Redesigning a nanobody against a bacterial DUF4410 domain-containing protein

The target is a bacterial DUF4410 domain-containing protein: MACRSFVRTIWWLALTPLFGCVAVEPASTQLQIREFQTRTYPVRDSKLVMKALINALQDEGFIVKHANTDLGLISATKETNVENPNFALLMGLFGGNEARWRKVAIVECSANVTEFGDETKVRVNFQVKTLDNRGEVMDVRSVSDAEFYRQFFSKVDKSVFIQRQQL

The starting nanobody, numbered sequentially along its chain: QVQLQESGGGLVQPGGSLRLSCAASGRLYVVVLSSWFRQAPGKEREFVAVARSDGDKTFYADSVQGRFTVSRDDAKNTVYLQMNSLKPEDTAVYYCAILELRGGFGLEEYWGQGTQVTVSA

Co-folded model of the target and the binder:
Amino acid sequence: MACRSFVRTIWWLALTPLFGCVAVEPASTQLQIREFQTRTYPVRDSKLVMKALINALQDEGFIVKHANTDLGLISATKETNVENPNFALLMGLFGGNEARWRKVAIVECSANVTEFGDETKVRVNFQVKTLDNRGEVMDVRSVSDAEFYRQFFSKVDKSVFIQRQQL
Amino acid sequence: QVQLQESGGGLVQPGGSLRLSCAASGRLYVVVLSSWFRQAPGKEREFVAVARSDGDKTFYADSVQGRFTVSRDDAKNTVYLQMNSLKPEDTAVYYCAILELRGGFGLEEYWGQGTQVTVSA
Repeated sequence: MACRSFVRTIWWLALTPLFGCVAVEPASTQLQIREFQTRTYPVRDSKLVMKALINALQDEGFIVKHANTDLGLISATKETNVENPNFALLMGLFGGNEARWRKVAIVECSANVTEFGDETKVRVNFQVKTLDNRGEVMDVRSVSDAEFYRQFFSKVDKSVFIQRQQL
Repeated sequence: QVQLQESGGGLVQPGGSLRLSCAASGRLYVVVLSSWFRQAPGKEREFVAVARSDGDKTFYADSVQGRFTVSRDDAKNTVYLQMNSLKPEDTAVYYCAILELRGGFGLEEYWGQGTQVTVSA
């Protein structure tokens, strides 16, 4: 990653801001994110993999909102509430008079499960919608950390293994 | 496994200043809250300061308002507490606490080991 933006000085430079931010960095970052959001399983039956993915999501406390087996599409959400008393109290400081401050985020998962030859390809995308004191969406961020996706797919891998044993 | 380590504590005279640092040993995914608590001898742990990760919103205990400033450096995974105009009543062990959202894994809380701050009259 070699992206730097810089504004150069006085004479020649103040008039020509350099977008030293290289398209390489955004393009590389996008490709890297797609790569760790994707896992391929040596299973031709994409419905088996989709079932395993749904089970893994449910084990993590997600509620599946939509599942389309013909298109291989899954959407699921999980509400995240502060349960620890100290942190619940801290969240309350941001709450004012509104009573909804315990719920701090909604995590949304979108997944695409596709047959690819004798294999099944899974891509998942997670977004975190942080909530304000009134329960309204304040910010939306895509989860772009490779370690997060690695840990999630570790759970999916186990679920696929279990599903294959039940054949 | 993430561990938090506070540093910057010590002995200081009344009216002095200290800057506490809290560094995370591992990677944090989505930080929701970065906070400081303190515990004086014989007292319960009490809230000092909190910063919300997504903006400039901060809150302080009444006893430190205007004297303490909490801040974050996301690139270094470090939380700071700038303590100015210190009083003997500020003597305590100061703890860093971070609330992390692990995406679909839920919330994780981390606490540091604490750093001693002593304000000697």

All structures and binding outcomes here are computed, and none has been checked by experiment.

The first design makes the change F105Y in CDR3 and is predicted to bind much more weakly than the starting nanobody, which remains the incumbent. F105 lies against target residues E60, F148, Q151, F152 and K155, whereas the tyrosine variant has no reliable modeled position. The only addition is a hydroxyl, which probably cannot be buried comfortably beside the target's aromatic rings.

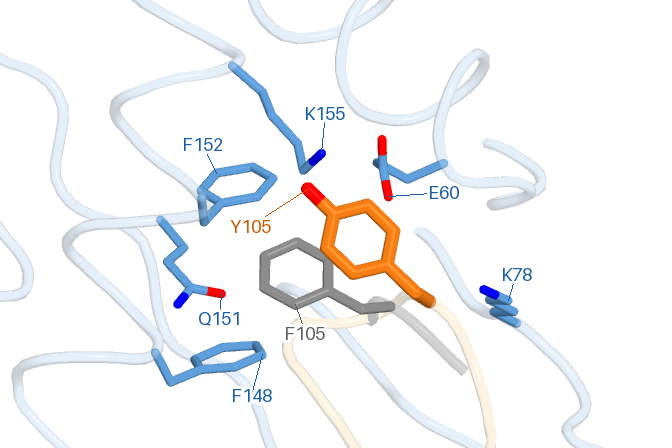
F105Y overlaid on the earlier pose near target E60, F148 and F152, with the old side chain gray, the new one orange and target residues blue. Dashes in these pictures mark polar contacts in a single prediction; the description keeps to bonds found in a majority of the models.

Combining A97R and L107S in CDR3 gives much weaker predicted binding. A97 rests on target F87, and L107 on target T80, V82 and V104, but the new complex is too uncertain to read. Adding a bulky charge or removing a nonpolar side chain could each be responsible.

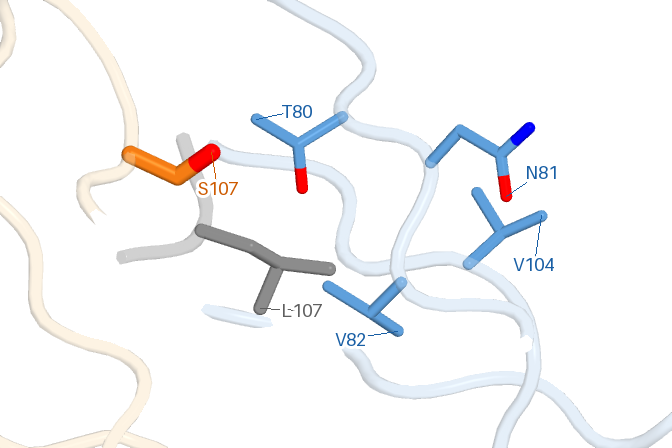
L107S beside target T80, N81, V82 and V104.

With V32L in CDR1 and R102L in CDR3, the nanobody is predicted to bind more tightly, and this design becomes the incumbent. V32 has no consistent partner, while the longer leucine just reaches target T130. Position 102 grazes target F148 with either side chain. Elsewhere, binder R27 gains a salt bridge to target D145, and binder L101 loses contact with target V128. The benefit cannot be assigned to either change from this pair alone.

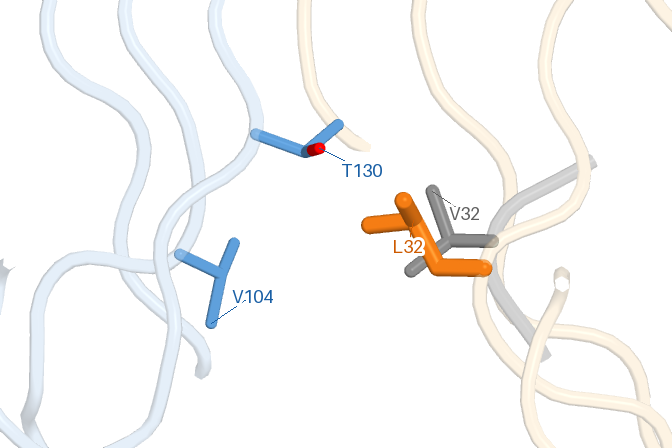
V32L near target V104 and T130.

The next design carries A51Y in CDR2 and E109F in CDR3 and is predicted to bind far more weakly. A51 makes no lasting contact, while E109 hydrogen-bonds to target N84 and lies against target F87. The variant cannot be placed with confidence. Phenylalanine cannot supply that side-chain hydrogen bond, and tyrosine may crowd the nanobody's own structure.

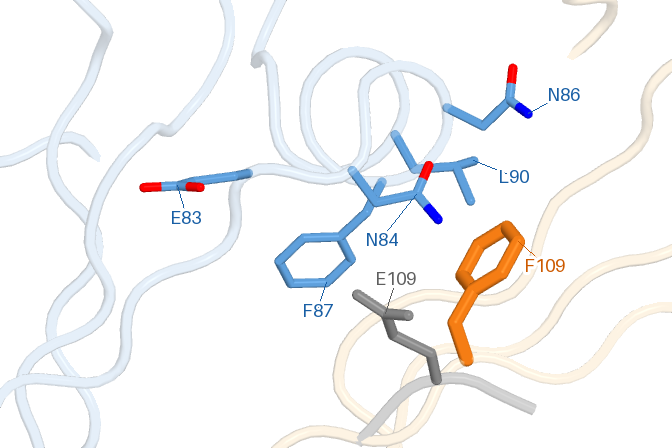
E109F with target N84, F87 and L90.

Y29H in CDR1 together with L99K in CDR3 sharply weakens predicted binding. In the incumbent, Y29 meets target F148 and L99 meets target F87; afterward, no dependable arrangement emerges. Both changes bring more polar groups toward phenylalanine rings, a plausible cost at either site.

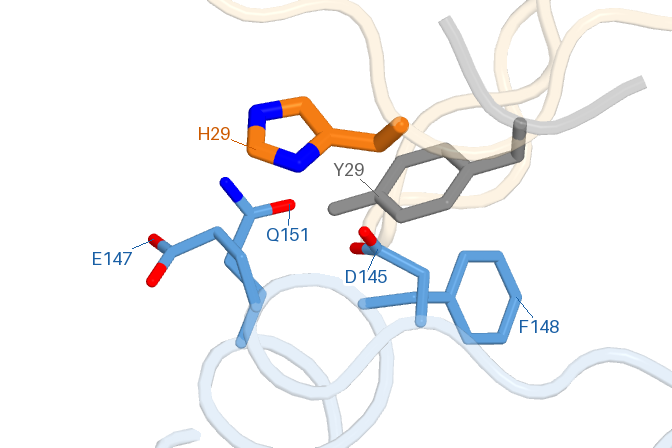
Y29H near target D145, E147, F148 and Q151.

The F105D design is predicted to bind much more weakly. The incumbent's F105 sits among target E60, F62, F148 and F152, with a backbone hydrogen bond to target K78. Aspartate, whose contacts cannot be trusted, removes the ring and would put a negative charge near target E60. Taken with tyrosine, it suggests that this site prefers an entirely nonpolar ring.

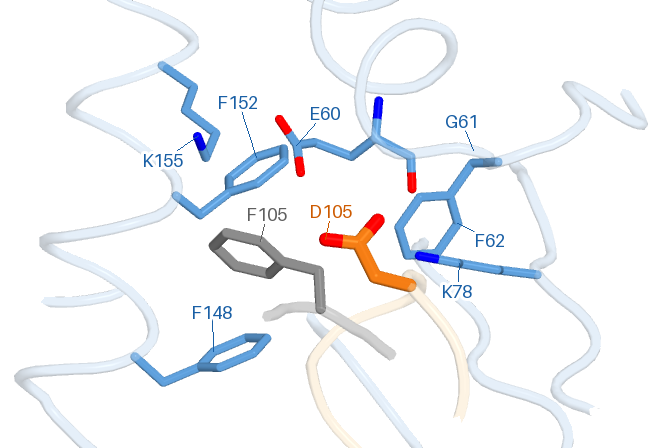
F105D overlaid on the earlier pose among target E60, F62, K78, F148 and F152.

L32S, in CDR1, causes a large drop in predicted binding. L32 only brushes target T130, yet with serine the model finds no convincing complex. So light a contact does not explain the loss; leucine may also support the shape of the binding loops.

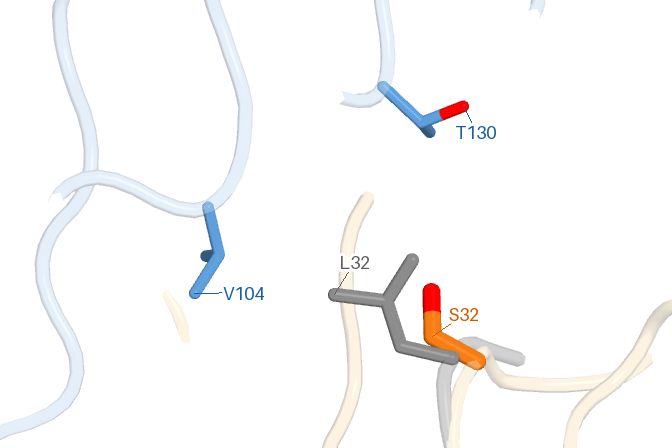
L32S overlaid on the earlier pose near target V104 and T130.

A design pairing K57A in CDR2 with L99M in CDR3 is predicted to bind far more weakly. K57 has no regular target partner at this stage, L99 leans on target F87, and the variant's placement is uncertain. Methionine is nonpolar but more flexible than leucine and may fit less well, although the lost lysine could also matter.

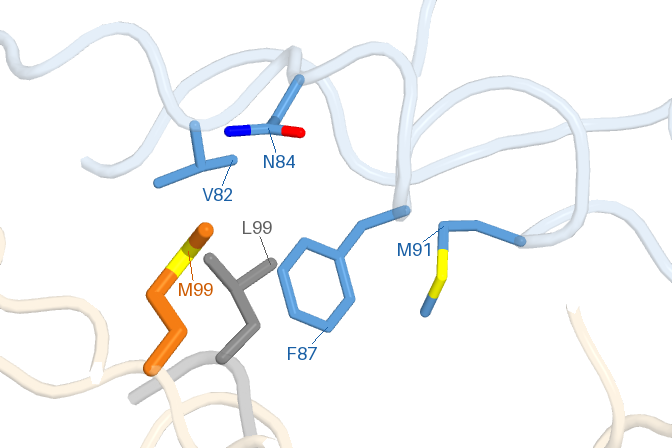
L99M beside target V82, N84, F87 and M91.

With G103P in CDR3, the design is predicted to bind more tightly and takes over as incumbent. Glycine makes no sustained contact, whereas proline lies against E147, F148 and Q151 on a target helix. Its ring adds packing surface and restricts the backbone, which may hold the loop in a shape suited to binding.

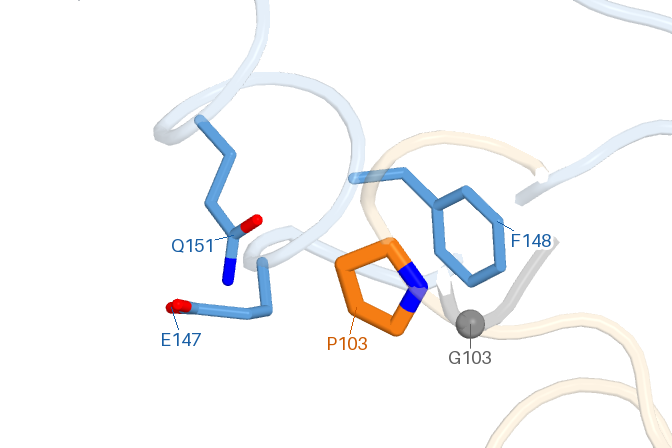
G103P with target E147, F148 and Q151.

The neighboring change G104S tightens predicted binding and is carried forward. Glycine skims target E60, K78 and Q151, and serine just as lightly meets target E60, K78 and K155. Elsewhere, binder V30 gains contact with target V143, binder W111 leaves target F87, and binder R72 approaches the like-charged target R141. These mixed shifts offer no clear explanation for the gain.

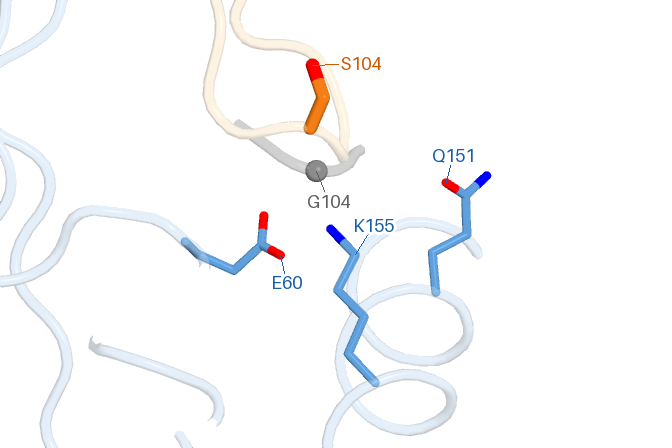
G104S near target E60, Q151 and K155.

When S53A and D54G are made together in CDR2, the nanobody is predicted to bind more weakly. S53 hydrogen-bonds to target D139 and meets target R141 through both packing and a backbone hydrogen bond; alanine only grazes the two. Position 54 loses its faint contact with target R141. The missing serine hydroxyl is a likely cost, and new contacts from binder F37 to target L90 and binder K57 to target M138 apparently do not repay it.

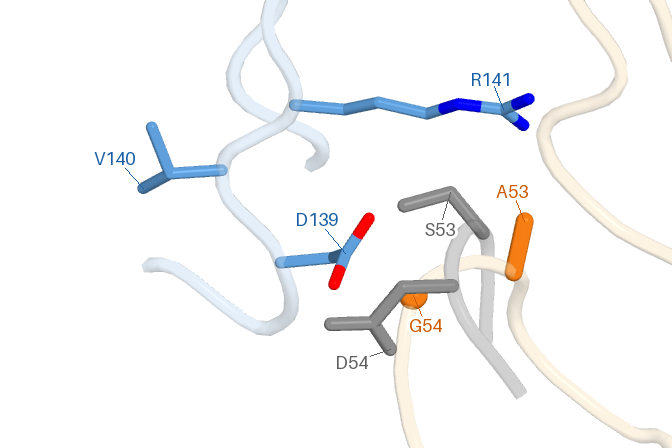
S53A and D54G beside target D139, V140 and R141.

P103N, in CDR3, weakens predicted binding. Proline rests on target F148 and Q151, while asparagine keeps Q151, loses F148 and makes a backbone hydrogen bond to target K155. Binder Y29 picks up contact with target F148. Proline's ring and rigidity seem to be worth more here than an extra hydrogen bond.

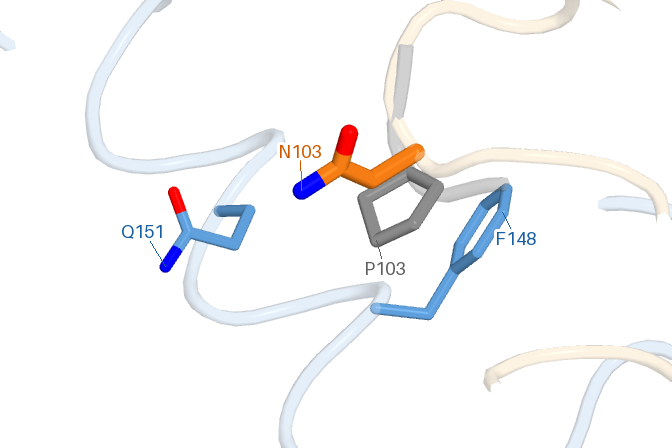
P103N with target F148 and Q151.

The design with L28Y in CDR1 and P103L in CDR3 is predicted to bind much more weakly. L28 lightly touches target D145, and tyrosine finds no stable partner. Leucine at 103 retains proline's contacts with target F148 and Q151, so the contacts hardly account for so large a loss. A looser CDR3 backbone or a poorly accommodated tyrosine could contribute.

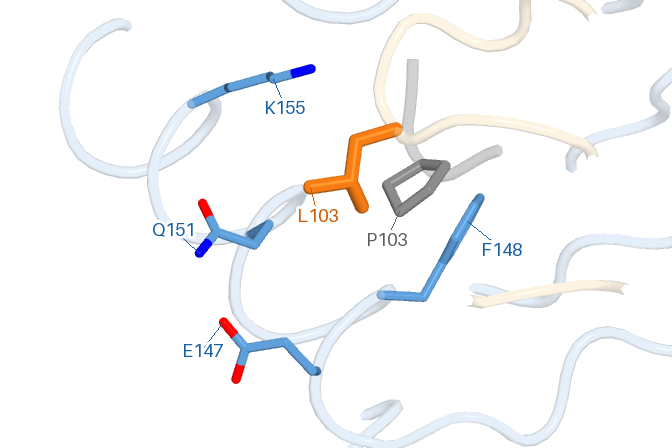
P103L near target E147, F148, Q151 and K155.

L32V restores the original CDR1 residue and is predicted to bind more weakly. In the incumbent, L32 now reaches V128 on a target strand, whereas the shorter valine only brushes target T130. Binder R52 also loses its hydrogen bond to the backbone of target M138, though binder Y29 gains one to target Q151. This reversal isolates position 32 and suggests that leucine's reach is useful.

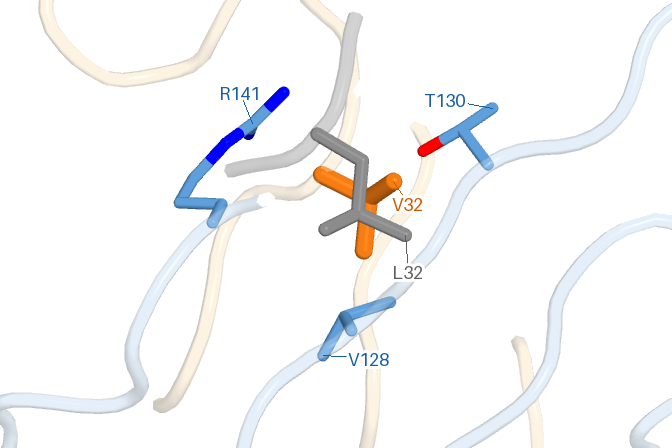
L32V beside target V128, T130 and R141.

With L101R in CDR3, predicted binding falls steeply. L101 nestles against target V107 and F148, and the arginine variant yields no trustworthy binding geometry. A long, charged side chain probably pays heavily for giving up water between these nonpolar partners.

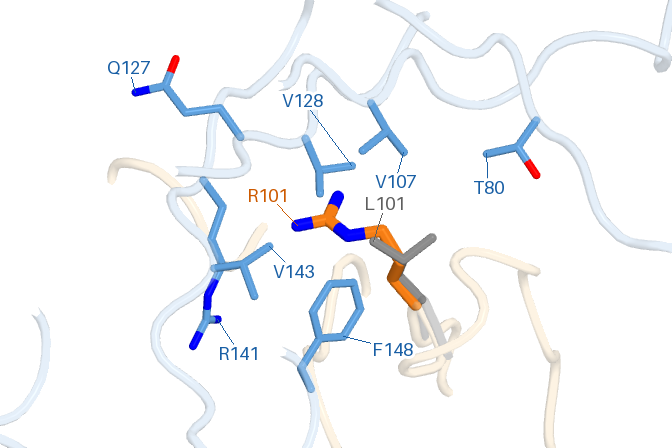
L101R overlaid on the earlier pose among target V107, V128, R141 and F148.

The L32I design is predicted to bind more weakly. Isoleucine contacts target V128 just as leucine does, but the surroundings shift: binder R52 loses its packing against target M138, while binder F37 gains target N86 and L90. Like valine, isoleucine branches next to the backbone, so shape appears to matter as well as hydrophobicity.

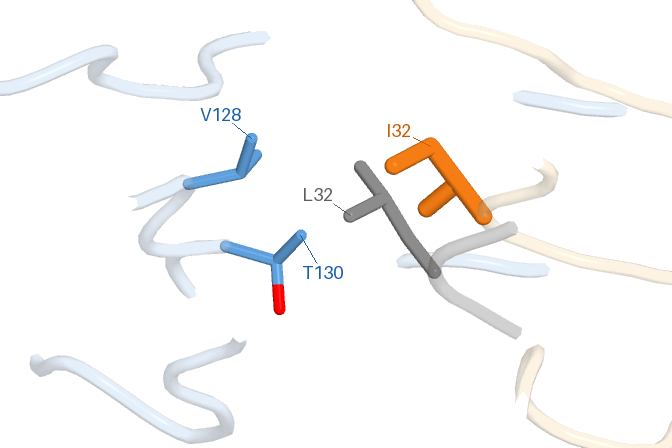
L32I with target V128 and T130.

R52L and D54G, both in CDR2, give a design that is predicted to bind more tightly and becomes the incumbent. Leucine keeps arginine's packing against target M138 and D139. It gives up the hydrogen bond to the M138 backbone, but binder K57 now makes one. Position 54 grazes target R141 before and after, and binder R72 is no longer close to that like charge. Leucine plausibly suits the nonpolar methionine. D54G appears in both a weaker and a tighter pairing, so its own effect is unresolved.

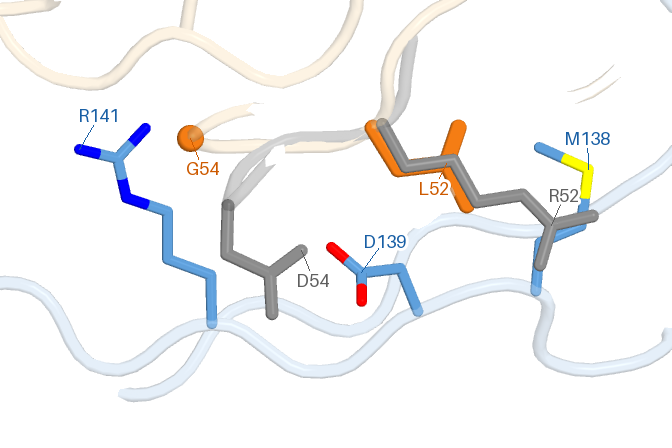
R52L and D54G near target M138, D139 and R141.

E109Q, in CDR3, leaves predicted binding essentially unchanged, and the incumbent stays. Glutamate lies against target F87 and hydrogen-bonds to its backbone, while the similarly sized glutamine keeps only the packing. The charge and that bond therefore seem to contribute little.

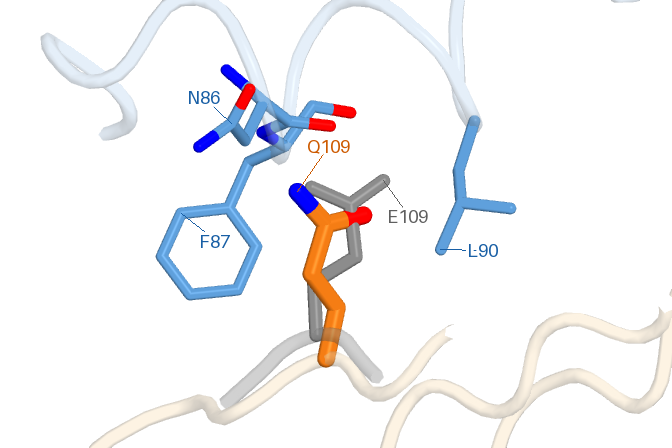
E109Q beside target N86, F87 and L90.

The best design overall carries V32L, R52L, D54G, R102L, G103P and G104S. It is predicted to bind much more tightly than the starting nanobody, with a confidently modeled interface.

Its sequence is: QVQLQESGGGLVQPGGSLRLSCAASGRLYVVLLSSWFRQAPGKEREFVAVALSGGDKTFYADSVQGRFTVSRDDAKNTVYLQMNSLKPEDTAVYYCAILELLPSFGLEEYWGQGTQVTVSA

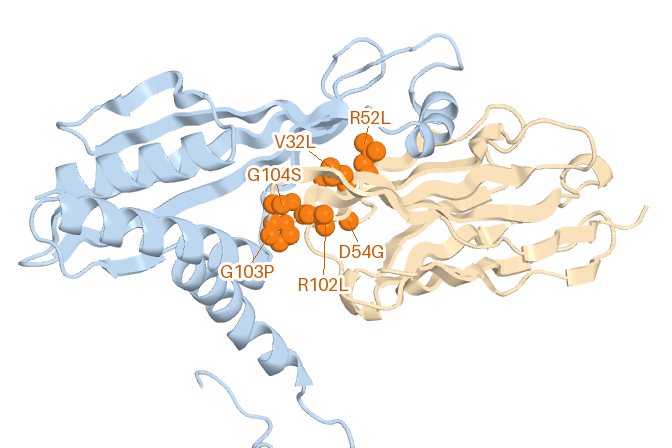
The whole final complex, with the target pale blue, the binder pale orange and side chains that differ from the start as orange spheres.

Against this target, the predictions favor a nonpolar core built around CDR3. Binder position 105 calls for phenylalanine, surrounded by target F62, V107, F126, F148 and F152, and position 101 for leucine against target V107 and F148. Proline is preferred at 103, against target F148 and Q151, and serine over glycine at 104. Binder L107 covers target T80 and V104, though it is never changed alone. Position 109 accepts glutamate or glutamine beside target F87.

In CDR1, the models favor leucine at 32 against target V128, in a loop where binder R27 pairs with target D145. In CDR2, they favor L52 with G54 near target M138 and R141, while keeping S53 to hydrogen-bond with target D139. They argue against a hydroxyl or negative charge at 105, arginine at 101, glycine or asparagine at 103, and serine, valine or isoleucine at 32. Replacing binder A97, L99 or L107 also deserves caution, although that evidence comes only from paired changes.